Interviewer: The target is a death-on-curing family toxin of a type II toxin-antitoxin system, from a Deltaproteobacteria bacterium: MSREIVWIPKLVALRVHAEQLRRHGGEDGMLNERILDSALARARTMVGYLPGAPLEELAASMAVAIAKGHAFVDGNKRTACVVSLMFLRLNGIEISASEDDLAAVFEDIAAGRMLESGLAQWFAENTLPPEW

The starting design is a 93-residue minibinder: MSLEEILNKFSDLVTLGKFLKKLYERIKKNGNKALKRNASYIKKKLYKRFKGSDEAIEMADEVFDEDFDKLSAEEKAEKIEDVLEKYGFIKRN

Computed backbone of the complex, before any changes:
């Protein structure tokens, strides 16, 4: 029994960020591209050490690194949210939460009020039930 | 564009990229026998599957253009590989 994880390509994450700026405004720009590289690689490294790591923990790792890492001038929180939700969806986990709830959670992440483990638990608690 | 629309758009792009990687591998292994349908048929199915994602539709259009069926198996594989690299699904050394 093997688990094949669908990973988000960096160029797709950049397209997501561009779309977030187009929709919501904000100043364009990359402050540190290596922060984005590291954020996407962290989850792969976690699986290397813990092959059974829960998908919610992998998603939370990427989300916190993107939201707090300041890879971009603007749009870090929104990009973190979309990338982590995409990752979960592509791997079979659908998050059931309003956009307002998501905005509040990612604000708490960016402000340091919620930690990575808290976000992982929040994802796990807000998963849609399995379909029949 | 809502959050759900953004999620669908970019998730569909990743899904198409995975499909094309598998097609590339099948063509490399089996040549033109890997293809049971022409480009027009394949593109029509992809349009139906990915109708909510301009990014995915554009990627499909780049692969399954008017010349695709005329290419050798090696040329088809190279074309798919080039598009996959353009969209970030593979990296060449």
């Amino acid at each position: 029994m093997s688990r094949e994880i669908v990973w988000i390509p960096k160029l797709v994450a950049l397209r997501v960020h561009a779309e977030q700026l187009r929709r919501h405004g904000g100043e364009d720009g990359m402050l540190n591209e290596r922060i984005l590289d590291s954020a996407l690689a962290r989850a792969r490294t976690m699986v290397g050490y813990l092959p059974g790591a829960p998908l919610e923990e992998l998603a939370a790792s990427m989300a916190v690194a993107i939201a707090k890492g300041h890879a971009f001038v603007d749009g870090n929180k929104r990009t973190a949210c979309v990338v982590s939700l995409m990752f979960l969806r592509l791997n079979g986990i659908e998050i059931s939460a309003s956009e307002d709830d998501l905005a509040a959670v990612f604000e708490d992440i960016a402000a340091g009020r919620m930690l990575e483990s808290g976000l992982a638990q929040w994802f796990a608690e807000n998963t849609l039930p399995p379909e029949w | 564009m809502s959050l759900e629309e953004i999620l669908n758009k970019f998730s569909d792009l990743v899904t198409l990229g995975k499909f094309l990687k598998k097609l590339y591998e099948r063509i490399k292994k089996n040549g033109n026998k890997a293809l049971k349908r022409n480009a027009s048929y394949i593109k029509k199915k992809l349009y139906k599957r990915f109708k909510g994602s301009d990014e995915a539709i554009e990627m499909a259009d780049e692969v399954f253009d008017e010349d695709f069926d005329k290419l050798s198996a090696e040329e088809k594989a190279e074309k798919i590989e080039d598009v996959l690299e353009k969209y970030g699904f593979i990296k060449r050394n």

How does it sit?

Designer: Nothing here is measured in a lab: the structures are computed, and each effect is judged from the modelled interface. The binder's first helix lays Leu7, Phe10 and Val14 across a hydrophobic patch that includes target Val12, Val16, Met86 and Leu90. Around it lie the target's charged Arg15, Glu19, Arg23 and Arg89. The binder's third and fourth helices also reach Arg15.

Interviewer: Call the best design at each point the parent sequence. Does the Leu7Glu variant bind less or more avidly than that?

Designer: Less avidly, by prediction. Binder Leu7 nestles against target Val82, Leu85, Met86 and Arg89. Glutamate probably pays to bury its charge among these mostly greasy neighbours, and the variant has no reliable placement.

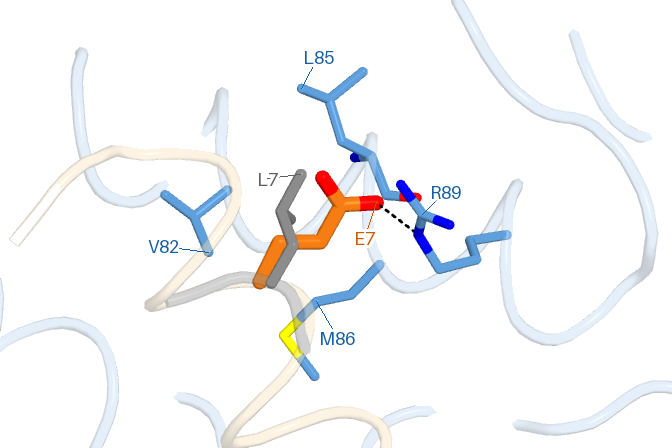
Leu7Glu, with the old side chain gray, the new one orange, and target Val82, Leu85, Met86 and Arg89 blue. Dashes in these pictures mark polar contacts in a single prediction; the description keeps to bonds found in a majority of the models.

Interviewer: Does Glu4Lys hurt or help binding?

Designer: Neither, as modelled, so it is not kept. Binder Glu4, in the first helix, forms a salt bridge with target Arg89 but sits near target Glu94. Lysine only grazes Arg89. Losing an attraction and a repulsion together may even out.

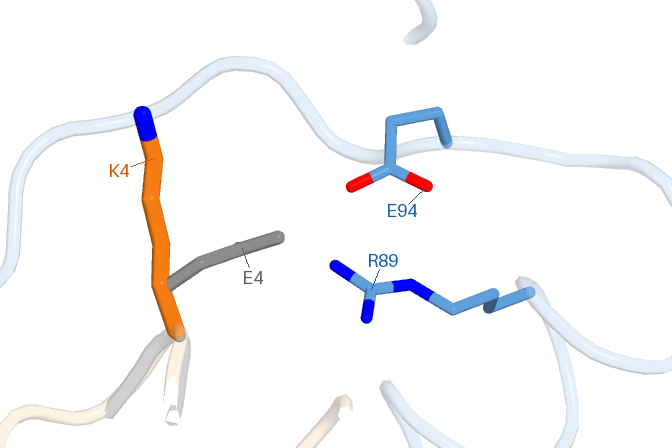
Glu4Lys beside target Arg89 and Glu94.

Interviewer: Is Val14His affinity-enhancing, affinity-reducing or affinity-neutral?

Designer: Strongly affinity-reducing, in the prediction. Binder Val14 fits against target Val12 and Leu90. The larger, more polar histidine probably suits that spot poorly, and no dependable complex emerges.

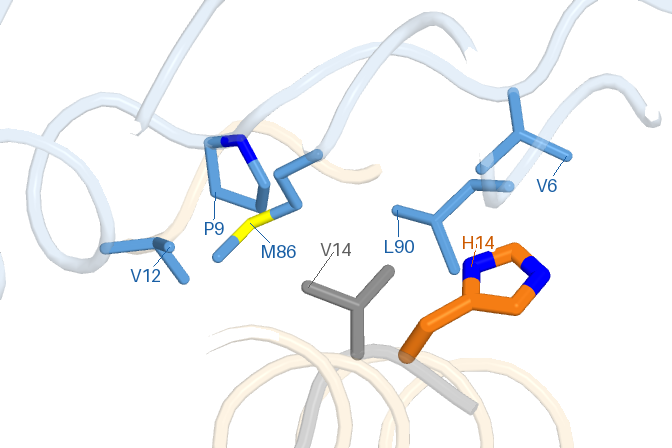
Val14His among target Pro9, Val12, Met86 and Leu90.

Interviewer: Does Ile6Leu/Glu55Leu weaken or strengthen binding?

Designer: It weakens predicted binding and leaves the docking uncertain. Binder Ile6 touches target Val82, while Glu55, in the binder's third helix, pairs with target Arg15. One swap reshapes a hydrophobic side chain and the other removes a charge; either could be responsible.

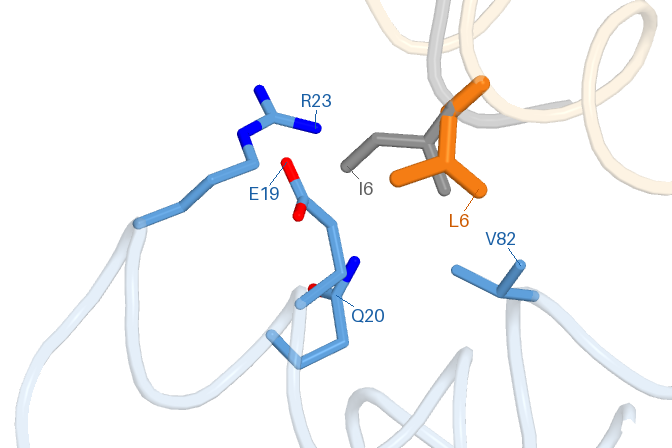
Ile6Leu near target Glu19, Gln20, Arg23 and Val82.

Interviewer: Does Glu4Ala/Leu7Trp/Lys18Arg raise binding?

Designer: It doesn't; computed binding falls sharply, with no settled arrangement. In the parent sequence, Glu4 pairs with target Arg89, Leu7 sits in the hydrophobic patch, and Lys18, further along the helix, leans on target Val6. Tryptophan may be too bulky, but its effect is not isolated.

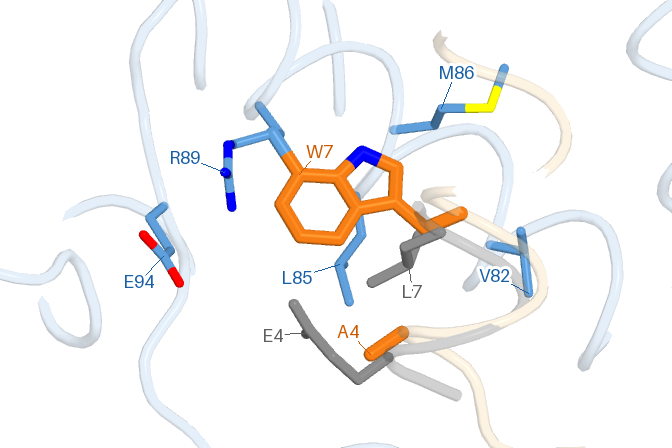
Leu7Trp and Glu4Ala with target Leu85, Met86, Arg89 and Glu94.

Interviewer: Does Ile6Asp bind less or more avidly than the parent sequence?

Designer: More avidly, as predicted, and it is carried forward. Isoleucine rests on target Val82, whereas aspartate hydrogen-bonds to target Gln20 and forms a salt bridge with Arg23. Binder Ser2 and Glu5 also engage that arginine as Met1 leaves it. These gains apparently outweigh the nearby negative charge of target Glu19.

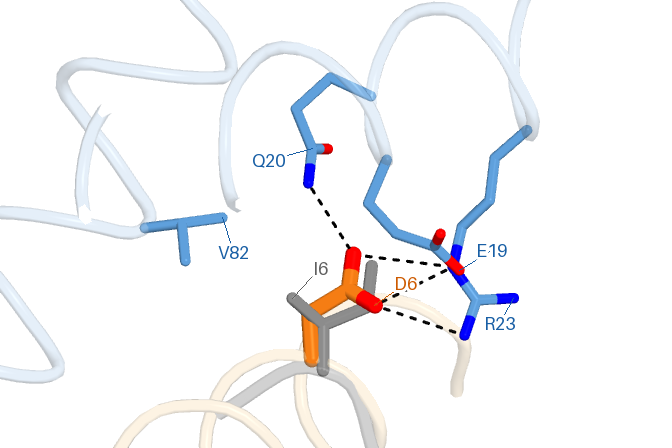
Ile6Asp with target Glu19, Gln20, Arg23 and Val82.

Interviewer: Say whether Tyr87Trp hurts or helps.

Designer: It hurts modelled binding, so the parent sequence stands. Tyr87, in the binder's fourth helix, lies against target Arg15. Tryptophan keeps that contact and adds target Leu11, while binder Glu55 loses its salt bridge to Arg15. These contacts alone don't establish the cause.

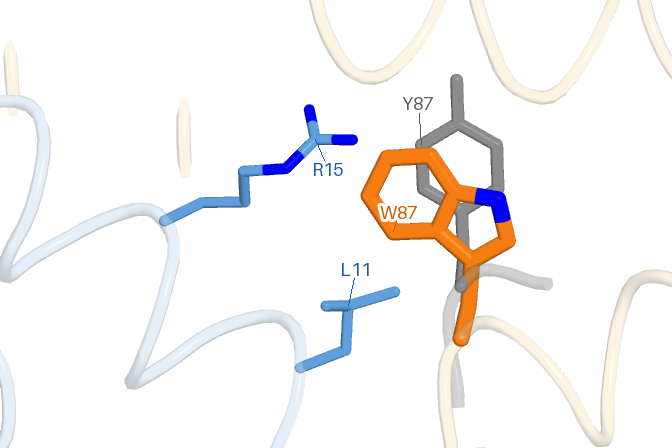
Tyr87Trp beside target Leu11 and Arg15.

Interviewer: How would you categorise Ser11Val/Leu13Ala/Glu58Asp?

Designer: As strongly affinity-reducing, by prediction. In the binder's first helix, Ser11 meets target Leu90 and Leu13 meets target Val12; Glu58, in the third, has no consistent partner. The variant cannot be placed reliably, so the cause stays open.

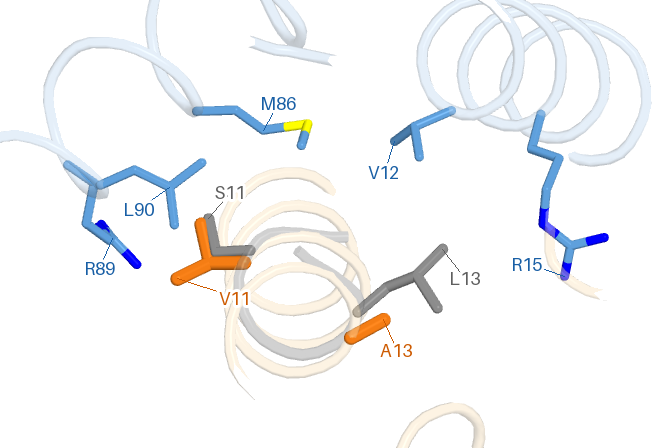
Ser11Val and Leu13Ala near target Val12, Arg15, Met86 and Leu90.

Interviewer: Does Leu13Ala/Tyr87Trp weaken or strengthen binding?

Designer: It greatly strengthens predicted binding, and both swaps join the parent sequence. Binder Ala13 only brushes target Val12, while Trp87 now lies against target Leu11, Val12 and Arg15, with a hydrogen bond between its backbone and Leu11's. Binder Phe10 gains target Val12, and Val14 gains target Pro9. Binder Glu55 still touches Arg15, without the salt bridge.

Since tryptophan alone does worse, trimming Leu13 plausibly lets the larger ring settle in. A swap's value can depend on its neighbours.

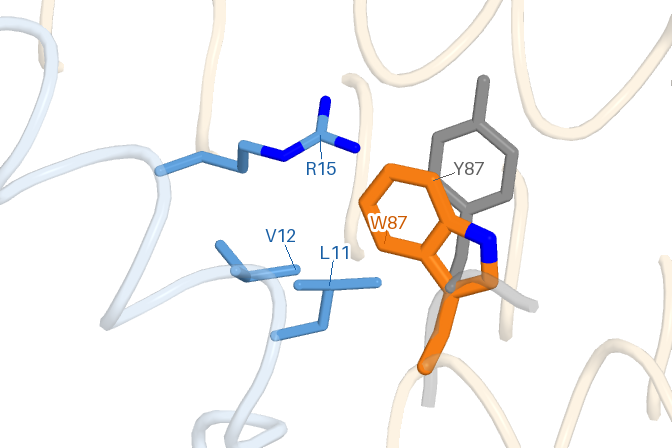
Tyr87Trp with target Leu11, Val12 and Arg15.

Interviewer: Say whether Ala13Gly/Glu55Lys raises binding.

Designer: It doesn't; expected binding drops steeply, without a trustworthy fit. Glycine may loosen the binder helix beside target Val12, and lysine puts a positive charge where Glu55 meets target Arg15. Either or both could matter.

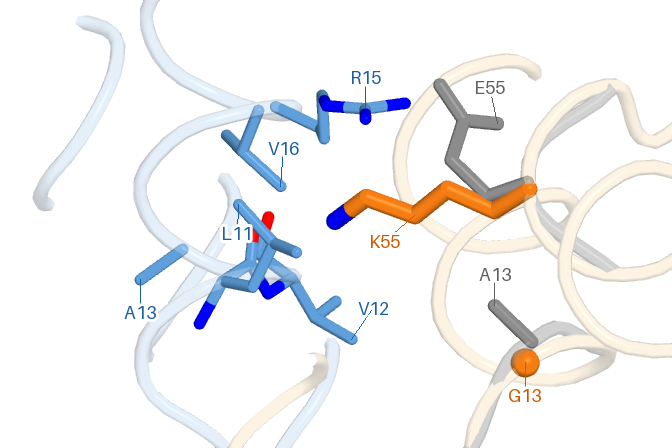
Glu55Lys and Ala13Gly, overlaid on the parent sequence's pose, near target Leu11, Val12 and Arg15.

Interviewer: Does Asp6Glu/Phe10Ser bind less or more avidly?

Designer: Far less avidly, as computed, with no clear docking. Binder Phe10 spans target Val12, Arg15, Val16, Glu19 and Met86, which little serine could hardly cover. Lengthening binder Asp6 might also disturb its bonds to target Gln20 and Arg23.

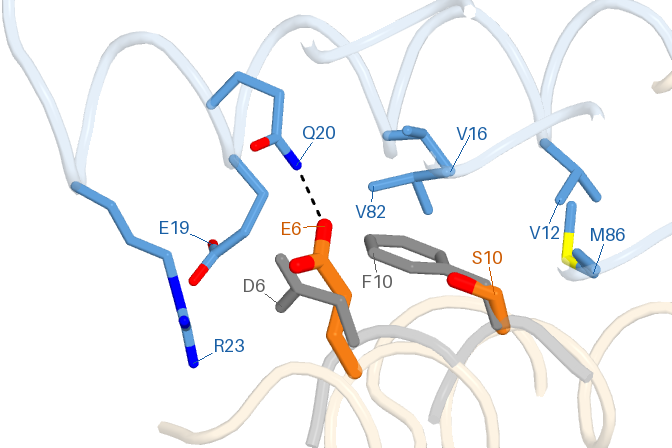
Asp6Glu and Phe10Ser with target Val12, Val16, Gln20, Arg23 and Met86.

Interviewer: Does Ser11Val/Lys18His hurt or help?

Designer: Neither, in the prediction, and the pair is not kept. Valine extends serine's contact with target Leu90 to Met86 and Arg89, while histidine touches target Val6 as lysine does. The extra contact brings no net gain here.

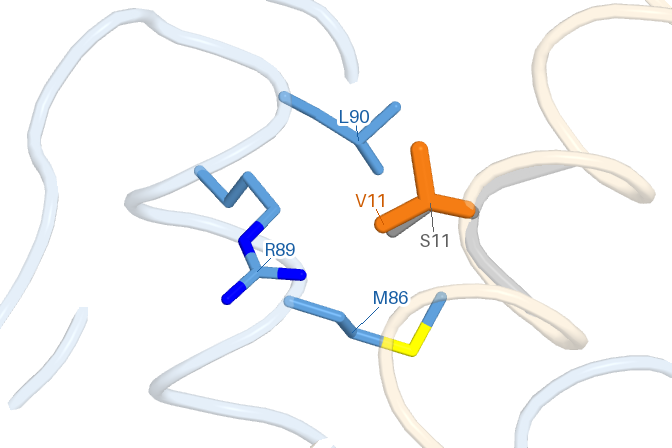
Ser11Val beside target Met86, Arg89 and Leu90.

Interviewer: Categorise Met1Ala/Phe89Leu.

Designer: Strongly affinity-reducing, as modelled. Both binder loop positions keep their contacts: a backbone hydrogen bond to target Glu99 at position 1, and target Pro9 at position 89. Yet binder Trp87 loses its backbone bond to target Leu11, even as Glu55 regains its salt bridge. Phe89 may help position Trp87, though the swaps are not separated.

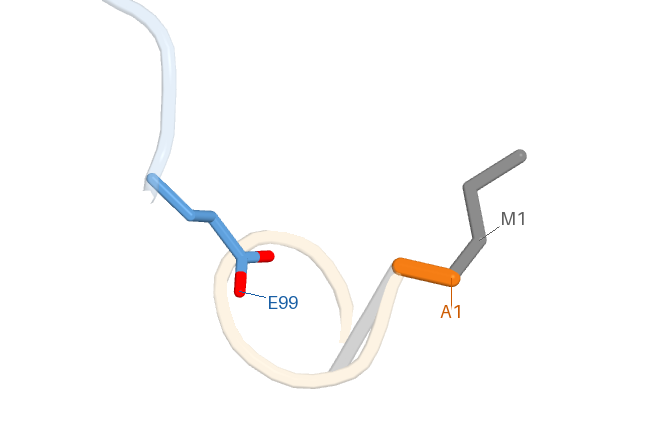
Met1Ala beside target Glu99.

Interviewer: Does Met1Asn/Ser11Val/Ile42Lys weaken or strengthen binding?

Designer: It strengthens computed binding, and all three are carried forward. Binder Asn1 only skims target Glu99, giving up the backbone bond, and Val11 again reaches target Met86, Arg89 and Leu90. Position 42, in the binder's second helix, makes no lasting contact before or after. Valine's packing is a tempting explanation, but it gave no gain alongside Lys18His, so credit belongs to the combination.

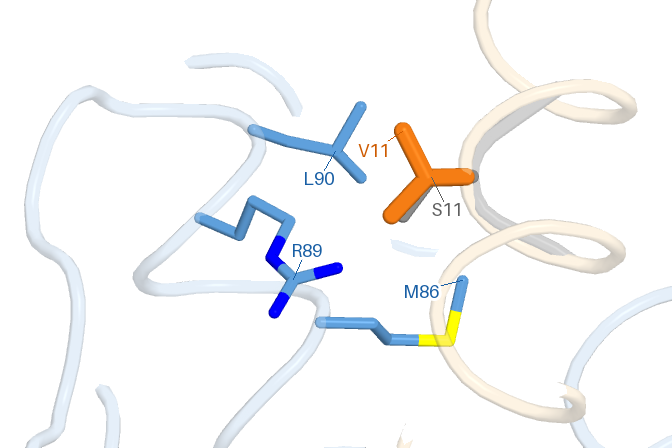
Ser11Val with target Met86, Arg89 and Leu90.

Interviewer: Does Leu7Met/Lys9Pro/Phe10Val raise binding?

Designer: It doesn't; predicted binding is far lower and the placement unresolved. Binder Leu7 and Phe10 both contact target Met86 in the hydrophobic patch, and Lys9 pairs with target Glu19. Proline removes that charge and may break the helix, while the other swaps alter the central packing.

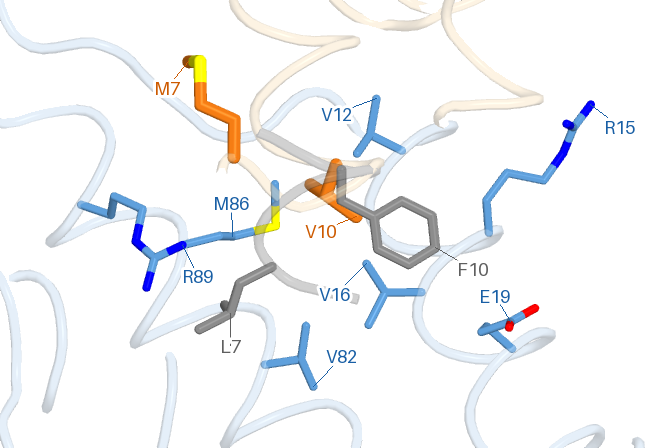
Phe10Val and Leu7Met, overlaid on the parent sequence's pose, near target Val12, Val16, Met86 and Arg89.

Interviewer: Does Arg37Lys bind less or more avidly?

Designer: About equally avidly, by prediction, and it is not kept. This binder loop position stays positive, and neither side chain holds on to the target.

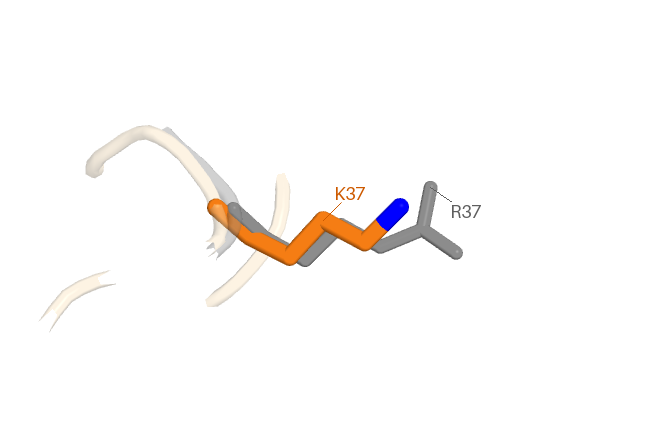
Arg37Lys, with no target residue close enough to draw.

Interviewer: Does Asn1Asp hurt or help?

Designer: Neither, as modelled, so asparagine stays. Both residues make only glancing contact with target Glu99, which may be why the added charge matters little.

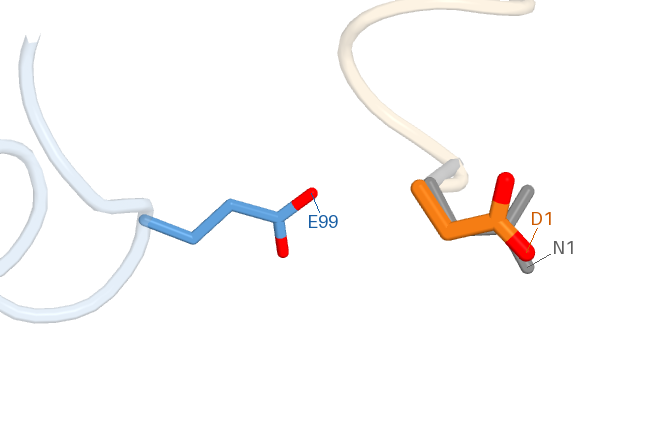
Asn1Asp beside target Glu99.

Interviewer: Which design comes out best overall?

Designer: The one carrying Met1Asn/Ile6Asp/Ser11Val/Leu13Ala/Ile42Lys/Tyr87Trp: NSLEEDLNKFVDAVTLGKFLKKLYERIKKNGNKALKRNASYKKKKLYKRFKGSDEAIEMADEVFDEDFDKLSAEEKAEKIEDVLEKWGFIKRN

Its interface is confidently modelled, and its predicted binding is far better than the starting design's.

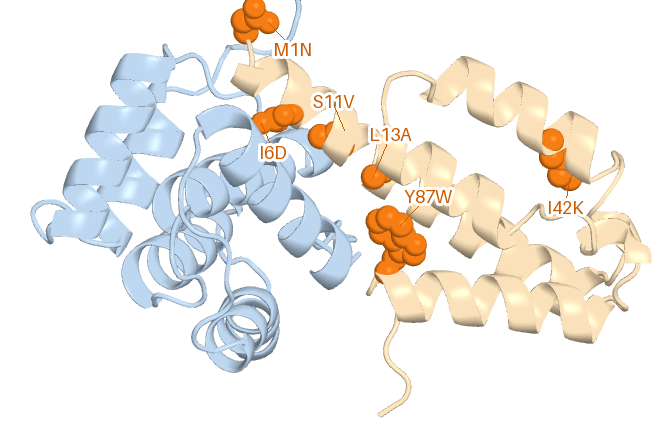
The final complex, with the target pale blue, the binder pale orange, and side chains that differ from the start as orange spheres.

Interviewer: What does this target want from a binder?

Designer: The predictions favor an intact first helix presenting hydrophobic Leu7, Phe10 and Val14 to the patch around target Val12, Met86 and Leu90, with valine accommodated at binder position 11. At the polar edge, they favor aspartate at position 6, facing target Gln20 and Arg23. They also favor binder Trp87 against target Leu11, Val12 and Arg15, provided alanine replaces Leu13, with Phe89 retained beside target Pro9.

Binder positions 4 and 37 tolerate the single swaps tried. The predictions argue against a negative charge at position 7 or a bulky polar residue at 14. Less certainly, because those swaps come in groups, they discourage shrinking Phe10 or Phe89, replacing Glu55 with leucine or lysine, and putting glycine or proline into the binding helix.